# Changing a minibinder against a metallophosphoesterase

The starting design was a 90-residue helical minibinder, modelled against a metallophosphoesterase from Alphaproteobacteria. All structures and binding effects described here were computed, not measured.

Target sequence: MPQTWFTSDTHFGHANVIEYSNRPFVDIQAHDEALIAAWNARVANSDEIWHLGDFALGLDATALARVFRRLHGRKHLIVGNHDAKAVLRLPWSSPPRQMHEIIVEGRRVVLCHYAMRSWRRIHKGAVHLYGHTHGTIPGTRHSEDAGVDAWDYAPVILSDLLTRMAVNTRIEDELVSASASTSV

Starting design: SKPVEEMSKKELIEFIRKNHKAVEKEGNKELDKDILELVKKGNPSAKAVEKVLKKVEKEYEKNKGNPKKRGYVIILPLLKALLKLLKKKS

Predicted complex (target, then binder):
């Protein structure tokens, strides 16, 4: 059966990200090839993958289209702050969106490029996946960075995200307030 | 640029030469030495590549999720592509 994958902040073509995010690549060619290889080693062509934004920067239209075609899977975009019109016009398997909710294995997942403090159905077990922060903002009990910097430069499945969230020590402010109210 | 799976043996070996030092930066000089020796002559055997690949896979799994030990992310797919190419040689 098809698997659902998550990733973010691949920054294909963006040489400066290597230094900015301390990525272990000698140049942009090594960076892009390693990320493509890690993606394709995991994502089957029949799988779904949600990219939570900042797909590419600094590639011309031909190079951008080539990277997109090389990546396996039915690809969906949640728009990041660096995703120019050329990225938005790629043949995504659904219209690019600023925010979206999906259901994966019976769990509601709230997708946004940015880390959110609260989201719909947080009290009902909905989790939030984000990017943008390049692994620098710790996850919470019900939210996690899905970006490549937090996941060995590879896509990640929901079960692994949930496993990490279960050991995150920070609890969302909305849930802390509700728990304190209920306890009193 | 050319997909790693479409690279020639020579292209893969040169790409590995450019990128092998990431392993050394993470403090595994012995493994980096093994990688360098593997690609130094430009014609490694499939068995030699497989032996080094197994060491790299072991280090990758040992360090999975450790942000300070990420250098194997580069070398692992390159060695896999080289092994695949050498095994389908005819």
């Amino acid at each position: 059966m098809p698997q659902t994958w998550f990733t973010s902040d691949t920054h294909f073509g963006h040489a400066n990200v290597i230094e900015y995010s301390n990525r272990p690549f000698v140049d942009i060619q090594a960076h892009d090839e390693a990320l493509i290889a890690a993606w394709n080693a995991r994502v089957a062509n029949s799988d779904e993958i949600w990219h939570l934004g900042d797909f590419a920067l600094g590639l011309d239209a031909t190079a951008l289209a080539r990277v997109f075609r090389r990546l396996h899977g039915r690809k969906h975009l949640i728009v990041g702050n660096h995703d120019a019109k050329a990225v938005l016009r790629l043949p995504w398997s659904s219209p690019p969106r600023q925010m979206h909710e999906i259901i994966v294995e019976g769990r509601r997942v709230v997708l946004c490029h940015y880390a959110m403090r609260s989201w719909r159905r947080i009290h009902k077990g909905a989790v939030h996946l984000y990017g943008h922060t390049h692994g620098t903002i710790p996850g919470t009990r019900h939210s996690e960075d899905a970006g490549v910097d937090a996941w060995d430069y590879a896509p990640v499945i929901l079960s692994d995200l949930l496993t990490r969230m279960a050991v995150n020590t920070r609890i969302e402010d909305e849930l802390v307030s509700a728990s304190a109210s209920t306890s009193v | 640029s050319k997909p790693v799976e479409e690279m020639s043996k020579k292209e893969l070996i040169e790409f590995i030469r450019k990128n092998h030092k990431a392993v050394e930066k993470e403090g595994n000089k012995e493994l980096d030495k093994d990688i360098l020796e593997l690609v130094k002559k430009g014609n490694p055997s499939a068995k030699a590549v497989e032996k080094v690949l197994k060491k790299v896979e072991k280090e990758y799994e040992k360090n999975k999720g450790n942000p300070k030990k990420r250098g194997y992310v580069i070398i692992l797919p390159l060695l896999k592509a080289l092994l695949k190419l050498l095994k389908k040689k005819s």

The binder's N-terminal loop placed P3 against target R70 and V4 against target E33, while F15 in helix 1 lay across target Q29, A30 and E33. In helix 4, binder V73 met target F25 and Y153, binder I74 met target F25, and binder P77 met target A37. Binder Y60, G65 and R70 added hydrogen bonds.

## K2→R

Set against the starting design, the K2→R candidate was predicted to be a weaker binder. In the N-terminal loop, lysine had grazed target E33, whereas arginine made a backbone hydrogen bond to target Q29. That new bond did not explain the loss, and the change was dropped.

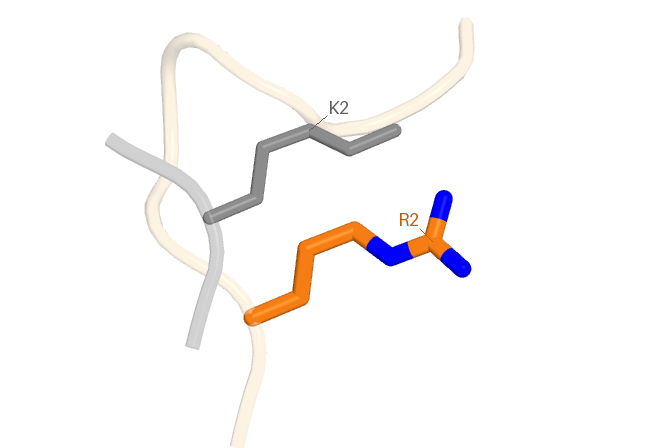
K2→R, with the old side chain gray and the new one orange; target residues, blue when shown, are too distant to appear. Throughout, dashed lines are the polar contacts of just the one model drawn; some don't hold up in repeat predictions, and the text doesn't count them.

## K2→H and F15→K

Together, K2→H and F15→K badly underperformed the starting design in predicted binding. The binder could no longer be placed reliably. Lysine may have been a poor substitute for the ring lying on target Q29, A30 and E33, although its effect could not be separated from the histidine's.

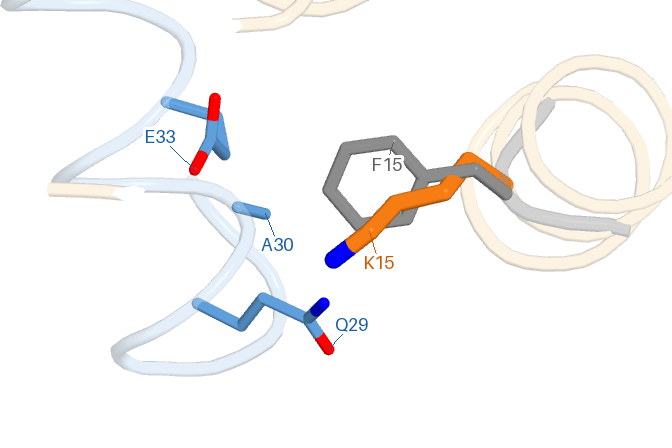
F15→K laid onto the earlier design's pose, with target Q29, A30 and E33.

## F15→Y

The computed affinity of the F15→Y candidate came out far behind the starting design's. Again there was no dependable pose. Tyrosine adds only a hydroxyl, which suggested that the site on target Q29, A30 and E33 lacked the room or a partner for that polar group.

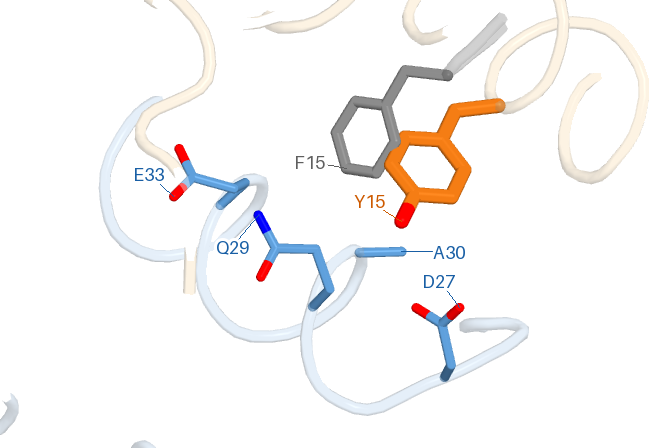
F15→Y beside target D27, Q29, A30 and E33.

## A22→M and P77→V

With A22→M and P77→V, affinity was predicted to rise, making this the best design so far. In helix 1, alanine had scarcely reached target P24, while the longer methionine lay against target P24 and V26. Valine kept proline's contact with target A37 and, having a backbone NH, may have steadied helix 4.

Elsewhere, binder N19, R70 and I74 gained packing on target V26, D152 and E33, respectively. Binder R70 lost its hydrogen bonds, and binder V73 left target Y153. Both changes were carried forward, with neither creditable alone.

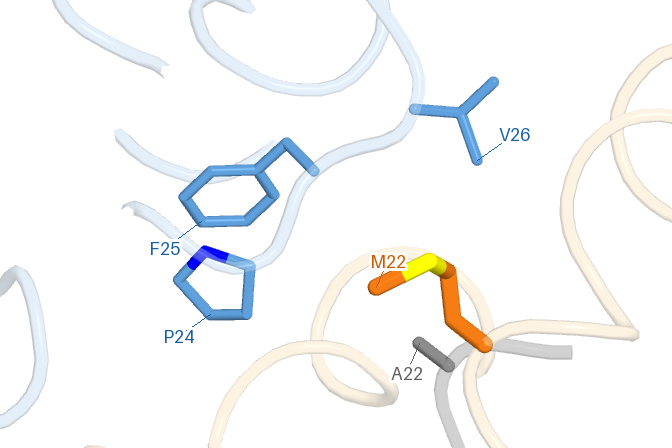
A22→M beside target P24, F25 and V26.

## V4→F

Compared with the best design so far, V4→F ranked far lower for predicted binding. The loop residue kept its packing and backbone hydrogen bond with target E33, but the pose shifted. Binder I74 traded target E33 for F25, and binder K2 gained a backbone bond to target Q29. The bulky ring may have forced a less favorable fit.

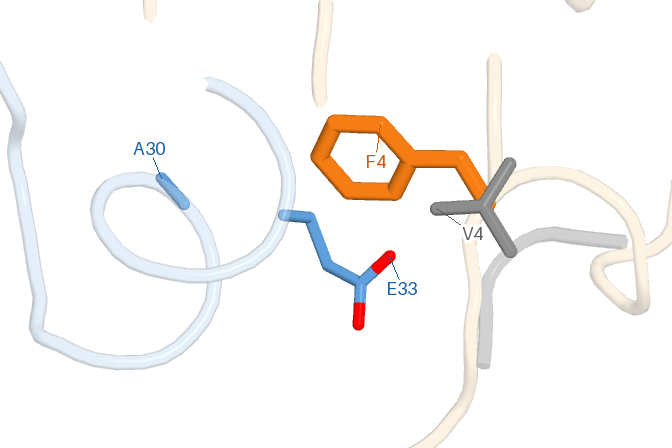
V4→F beside target A30 and E33.

## S1→N and F15→L

S1→N with F15→L was expected to weaken the complex greatly. The terminal serine had rested on target Q29, and the phenylalanine on target Q29 and A30; afterwards, no trustworthy pose emerged. Leucine is hydrophobic but lacks a flat ring, a plausible cause, though S1→N may have contributed.

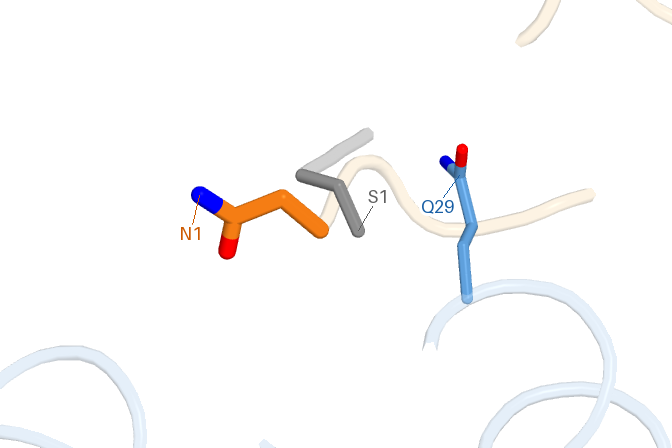
S1→N beside target Q29.

## S8→N

The S8→N candidate was modelled as a stronger binder than the best design so far, and the change was kept. Neither residue at this loop position touched the target steadily. Binder R70 gained a salt bridge with target D152, while binder N19 and I74 lost contact with target V26 and E33, respectively. The benefit was presumably indirect, perhaps through the loop's shape.

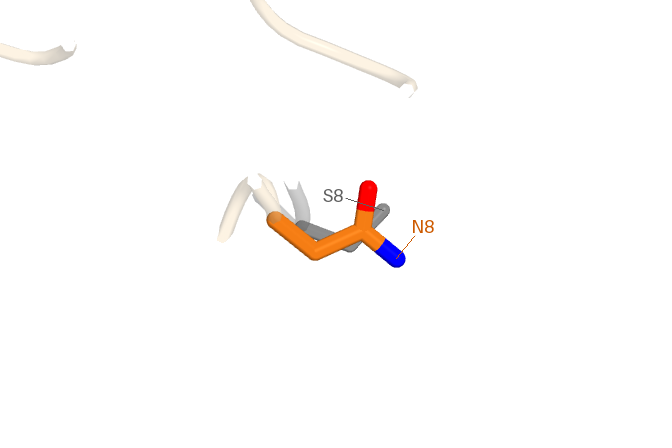
S8→N, with no target residue near enough to draw.

## K84→E

In computed binding, K84→E fell short of the best design so far. It reversed a charge in helix 4, but neither side chain held a target contact, so the contacts offered no explanation.

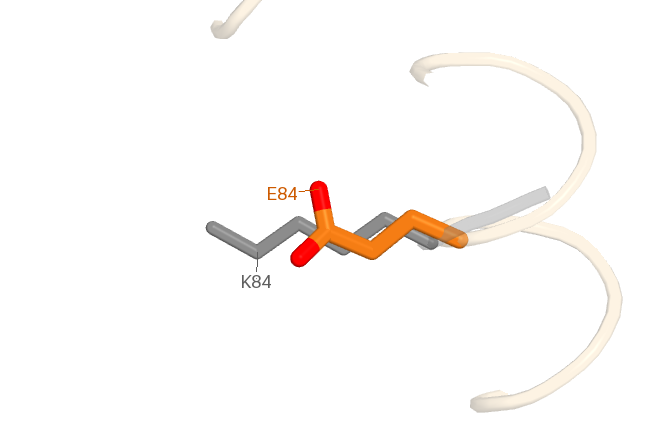
K84→E, with no target residue in drawing range.

## Y72→F and I74→A

With Y72→F and I74→A, predicted affinity came out far behind the best design so far. In helix 4, isoleucine had covered target F25, A30 and A34, whereas alanine reached only F25. Binder M22 also lost target V26. Binder position 72 had no steady contact with or without its hydroxyl. Lost packing could have mattered, but neither change was tested alone.

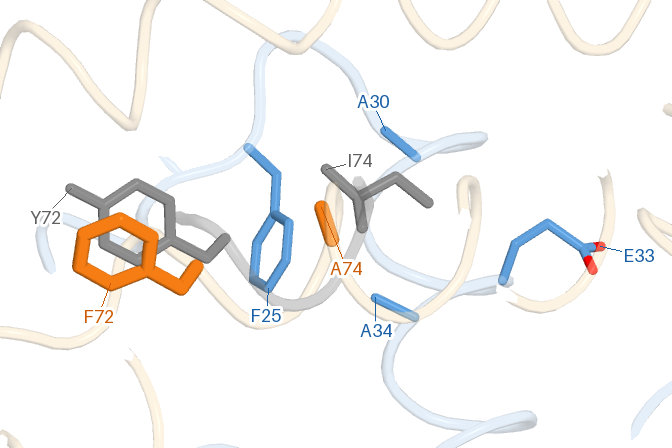
I74→A and Y72→F, with target F25, A30, E33 and A34.

## R17→N and L79→I

When the binder carried R17→N and L79→I, its modelled affinity fell. These positions, in helices 1 and 4, had no lasting target contact before or after. Both new residues favor helices less than the old ones, so the cost may have lain in the binder's own fold.

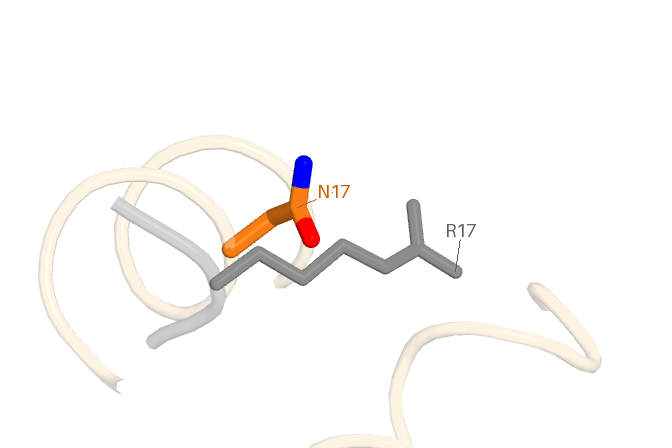
R17→N, with no target residue close enough to show.

## E26→L

E26→L ranked below the best design so far in predicted binding. Like glutamate before it, leucine at this helix 1 position only brushed target P24. It probably added exposed hydrophobic surface without useful packing.

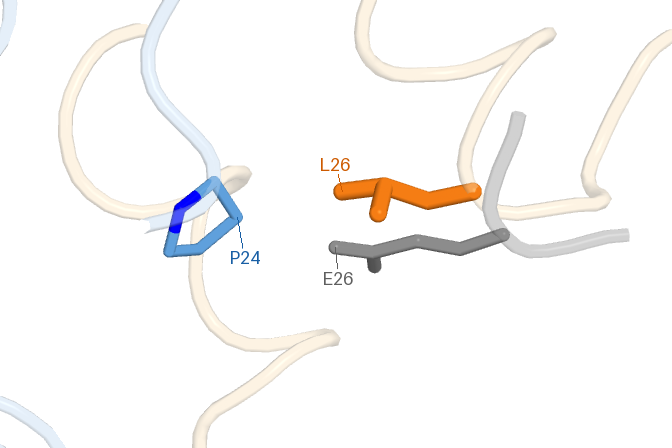
E26→L beside target P24.

## V4→H and V73→T

V4→H with V73→T was expected to weaken the complex. Histidine kept the backbone bond to target E33 but replaced valine's packing with another hydrogen bond. In helix 4, threonine only skimmed target A34, where valine had sat snugly. The added polar bond apparently did not repay the packing lost.

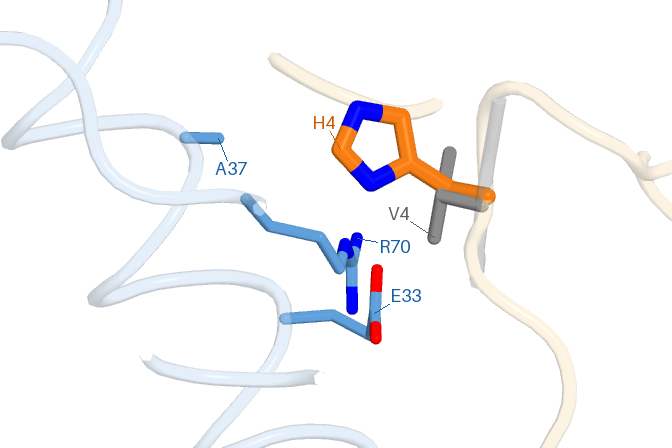
V4→H beside target E33, A37 and R70.

## S1→P and I74→T

The candidate with S1→P and I74→T was predicted to bind more weakly than the best design so far. Proline settled against target Q29, which serine had by then only grazed. Threonine kept target A30 but lost F25 and A34. A polar side chain may have suited this nonpolar patch poorly, though the two effects were not separated.

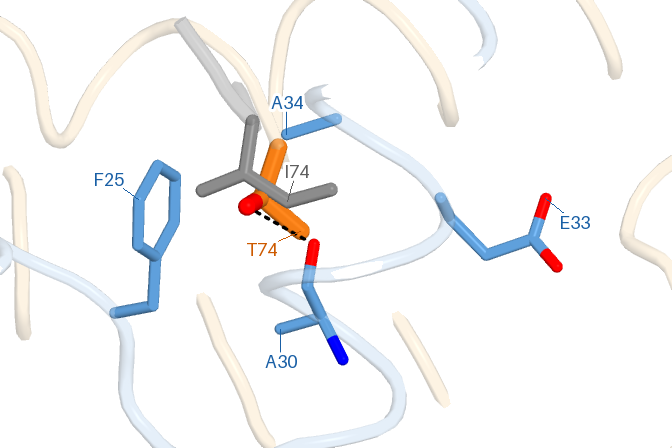
I74→T beside target F25, A30, E33 and A34.

## I74→A and A81→K

Together, I74→A and A81→K outperformed the best design so far in predicted binding, and both were kept. Alanine at binder position 74 retained only target A34, while position 81, further along helix 4, had no steady contact before or after.

The pose shifted: binder F15 traded target Q29 for E33, binder Y60 hydrogen-bonded to target R42, binder P67 met target R164, and binder M22 left target P24 and V26. This reseating may explain the gain. Because I74→A had fared badly alongside Y72→F, the accompanying change evidently mattered, and alanine alone could not be credited.

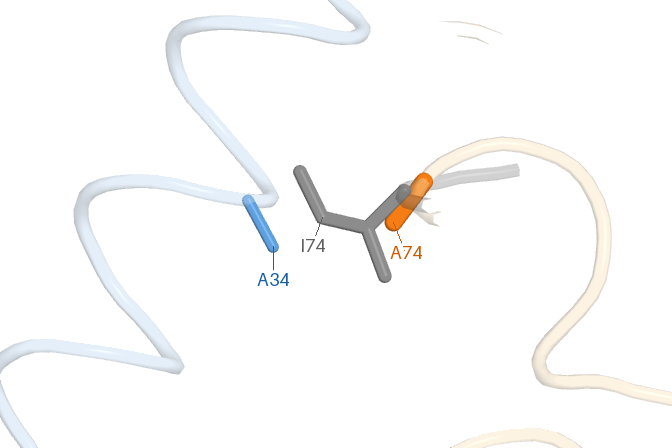
I74→A beside target A34, with the old binder laid onto the new pose.

## P3→S and V73→L

The computed affinity with P3→S and V73→L trailed the best design so far by a wide margin. Serine preserved the loop's contact with target R70. Valine had lain against target D152 and A154, with a backbone bond to D152, whereas leucine moved to target A38 and R42.

Binder Y72 lost its backbone bond to target D152, and binder P67 left target R164. New backbone bonds from binder K2 and G65 to target Q29 and R164 did not compensate. The larger leucine may have dislodged the start of helix 4, although losing proline could also have hurt.

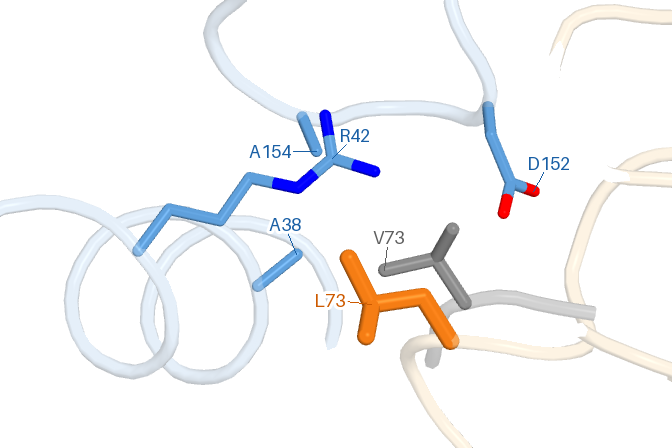
V73→L beside target A38, R42, D152 and A154.

## G65→D

With G65→D, affinity was predicted to fall sharply. This loop glycine had made only glancing contact with target R164, yet its replacement left no reliable pose. Glycine permits backbone angles that other residues resist, so the loop may have depended on it.

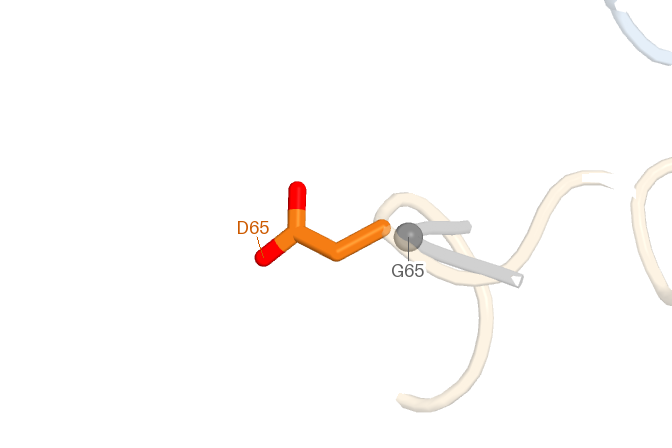
G65→D laid onto the earlier design's pose, with no target residue near enough to draw.

## The final design

The best design overall carried S8→N, A22→M, I74→A, P77→V and A81→K. Its predicted binding was far better than the starting design's, and its interface was modelled with confidence.

Final sequence: SKPVEEMNKKELIEFIRKNHKMVEKEGNKELDKDILELVKKGNPSAKAVEKVLKKVEKEYEKNKGNPKKRGYVAILVLLKKLLKLLKKKS

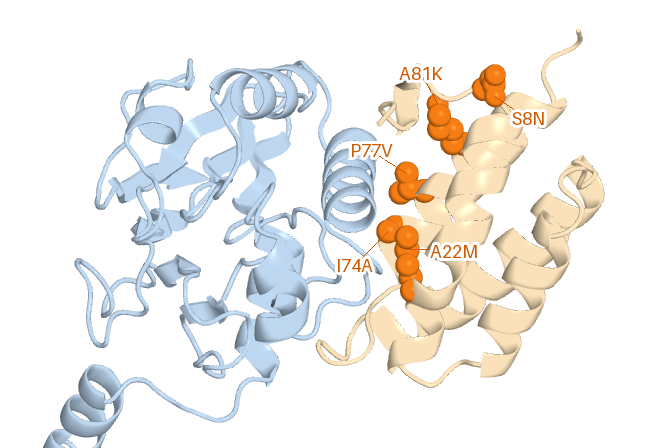
The final complex, with the target pale blue, the binder pale orange and side chains that differ from the start as orange spheres.

## What this target wants from a binder

Along the target helix running from Q29 to R42, the predictions favored closely fitting nonpolar side chains. Binder F15 lay on target A30 and E33, and every candidate replacing it fared far worse. Compact valine suited binder position 4, against target E33. Small binder residues A74 and V77 covered target A34, A37 and A41, while binder M22 reached target F25, though each arrived with a second change.

Polar contacts surrounded this patch. Binder Y60 hydrogen-bonded to target R42, binder R70 bonded to target Y153 and the backbone of target N22, and binder E5 formed a salt bridge with target R70. Binder G71, Y72 and V73 held target D152 through backbone hydrogen bonds.

The predictions favored keeping glycine at binder position 65, valine at 73 and, away from the interface, asparagine at 8. They argued against a bulky ring at binder position 4, an added hydroxyl at 15, leucine at 26, acidic residues at 65 or 84 and, less certainly, threonine at 73 or 74 and leucine at 73.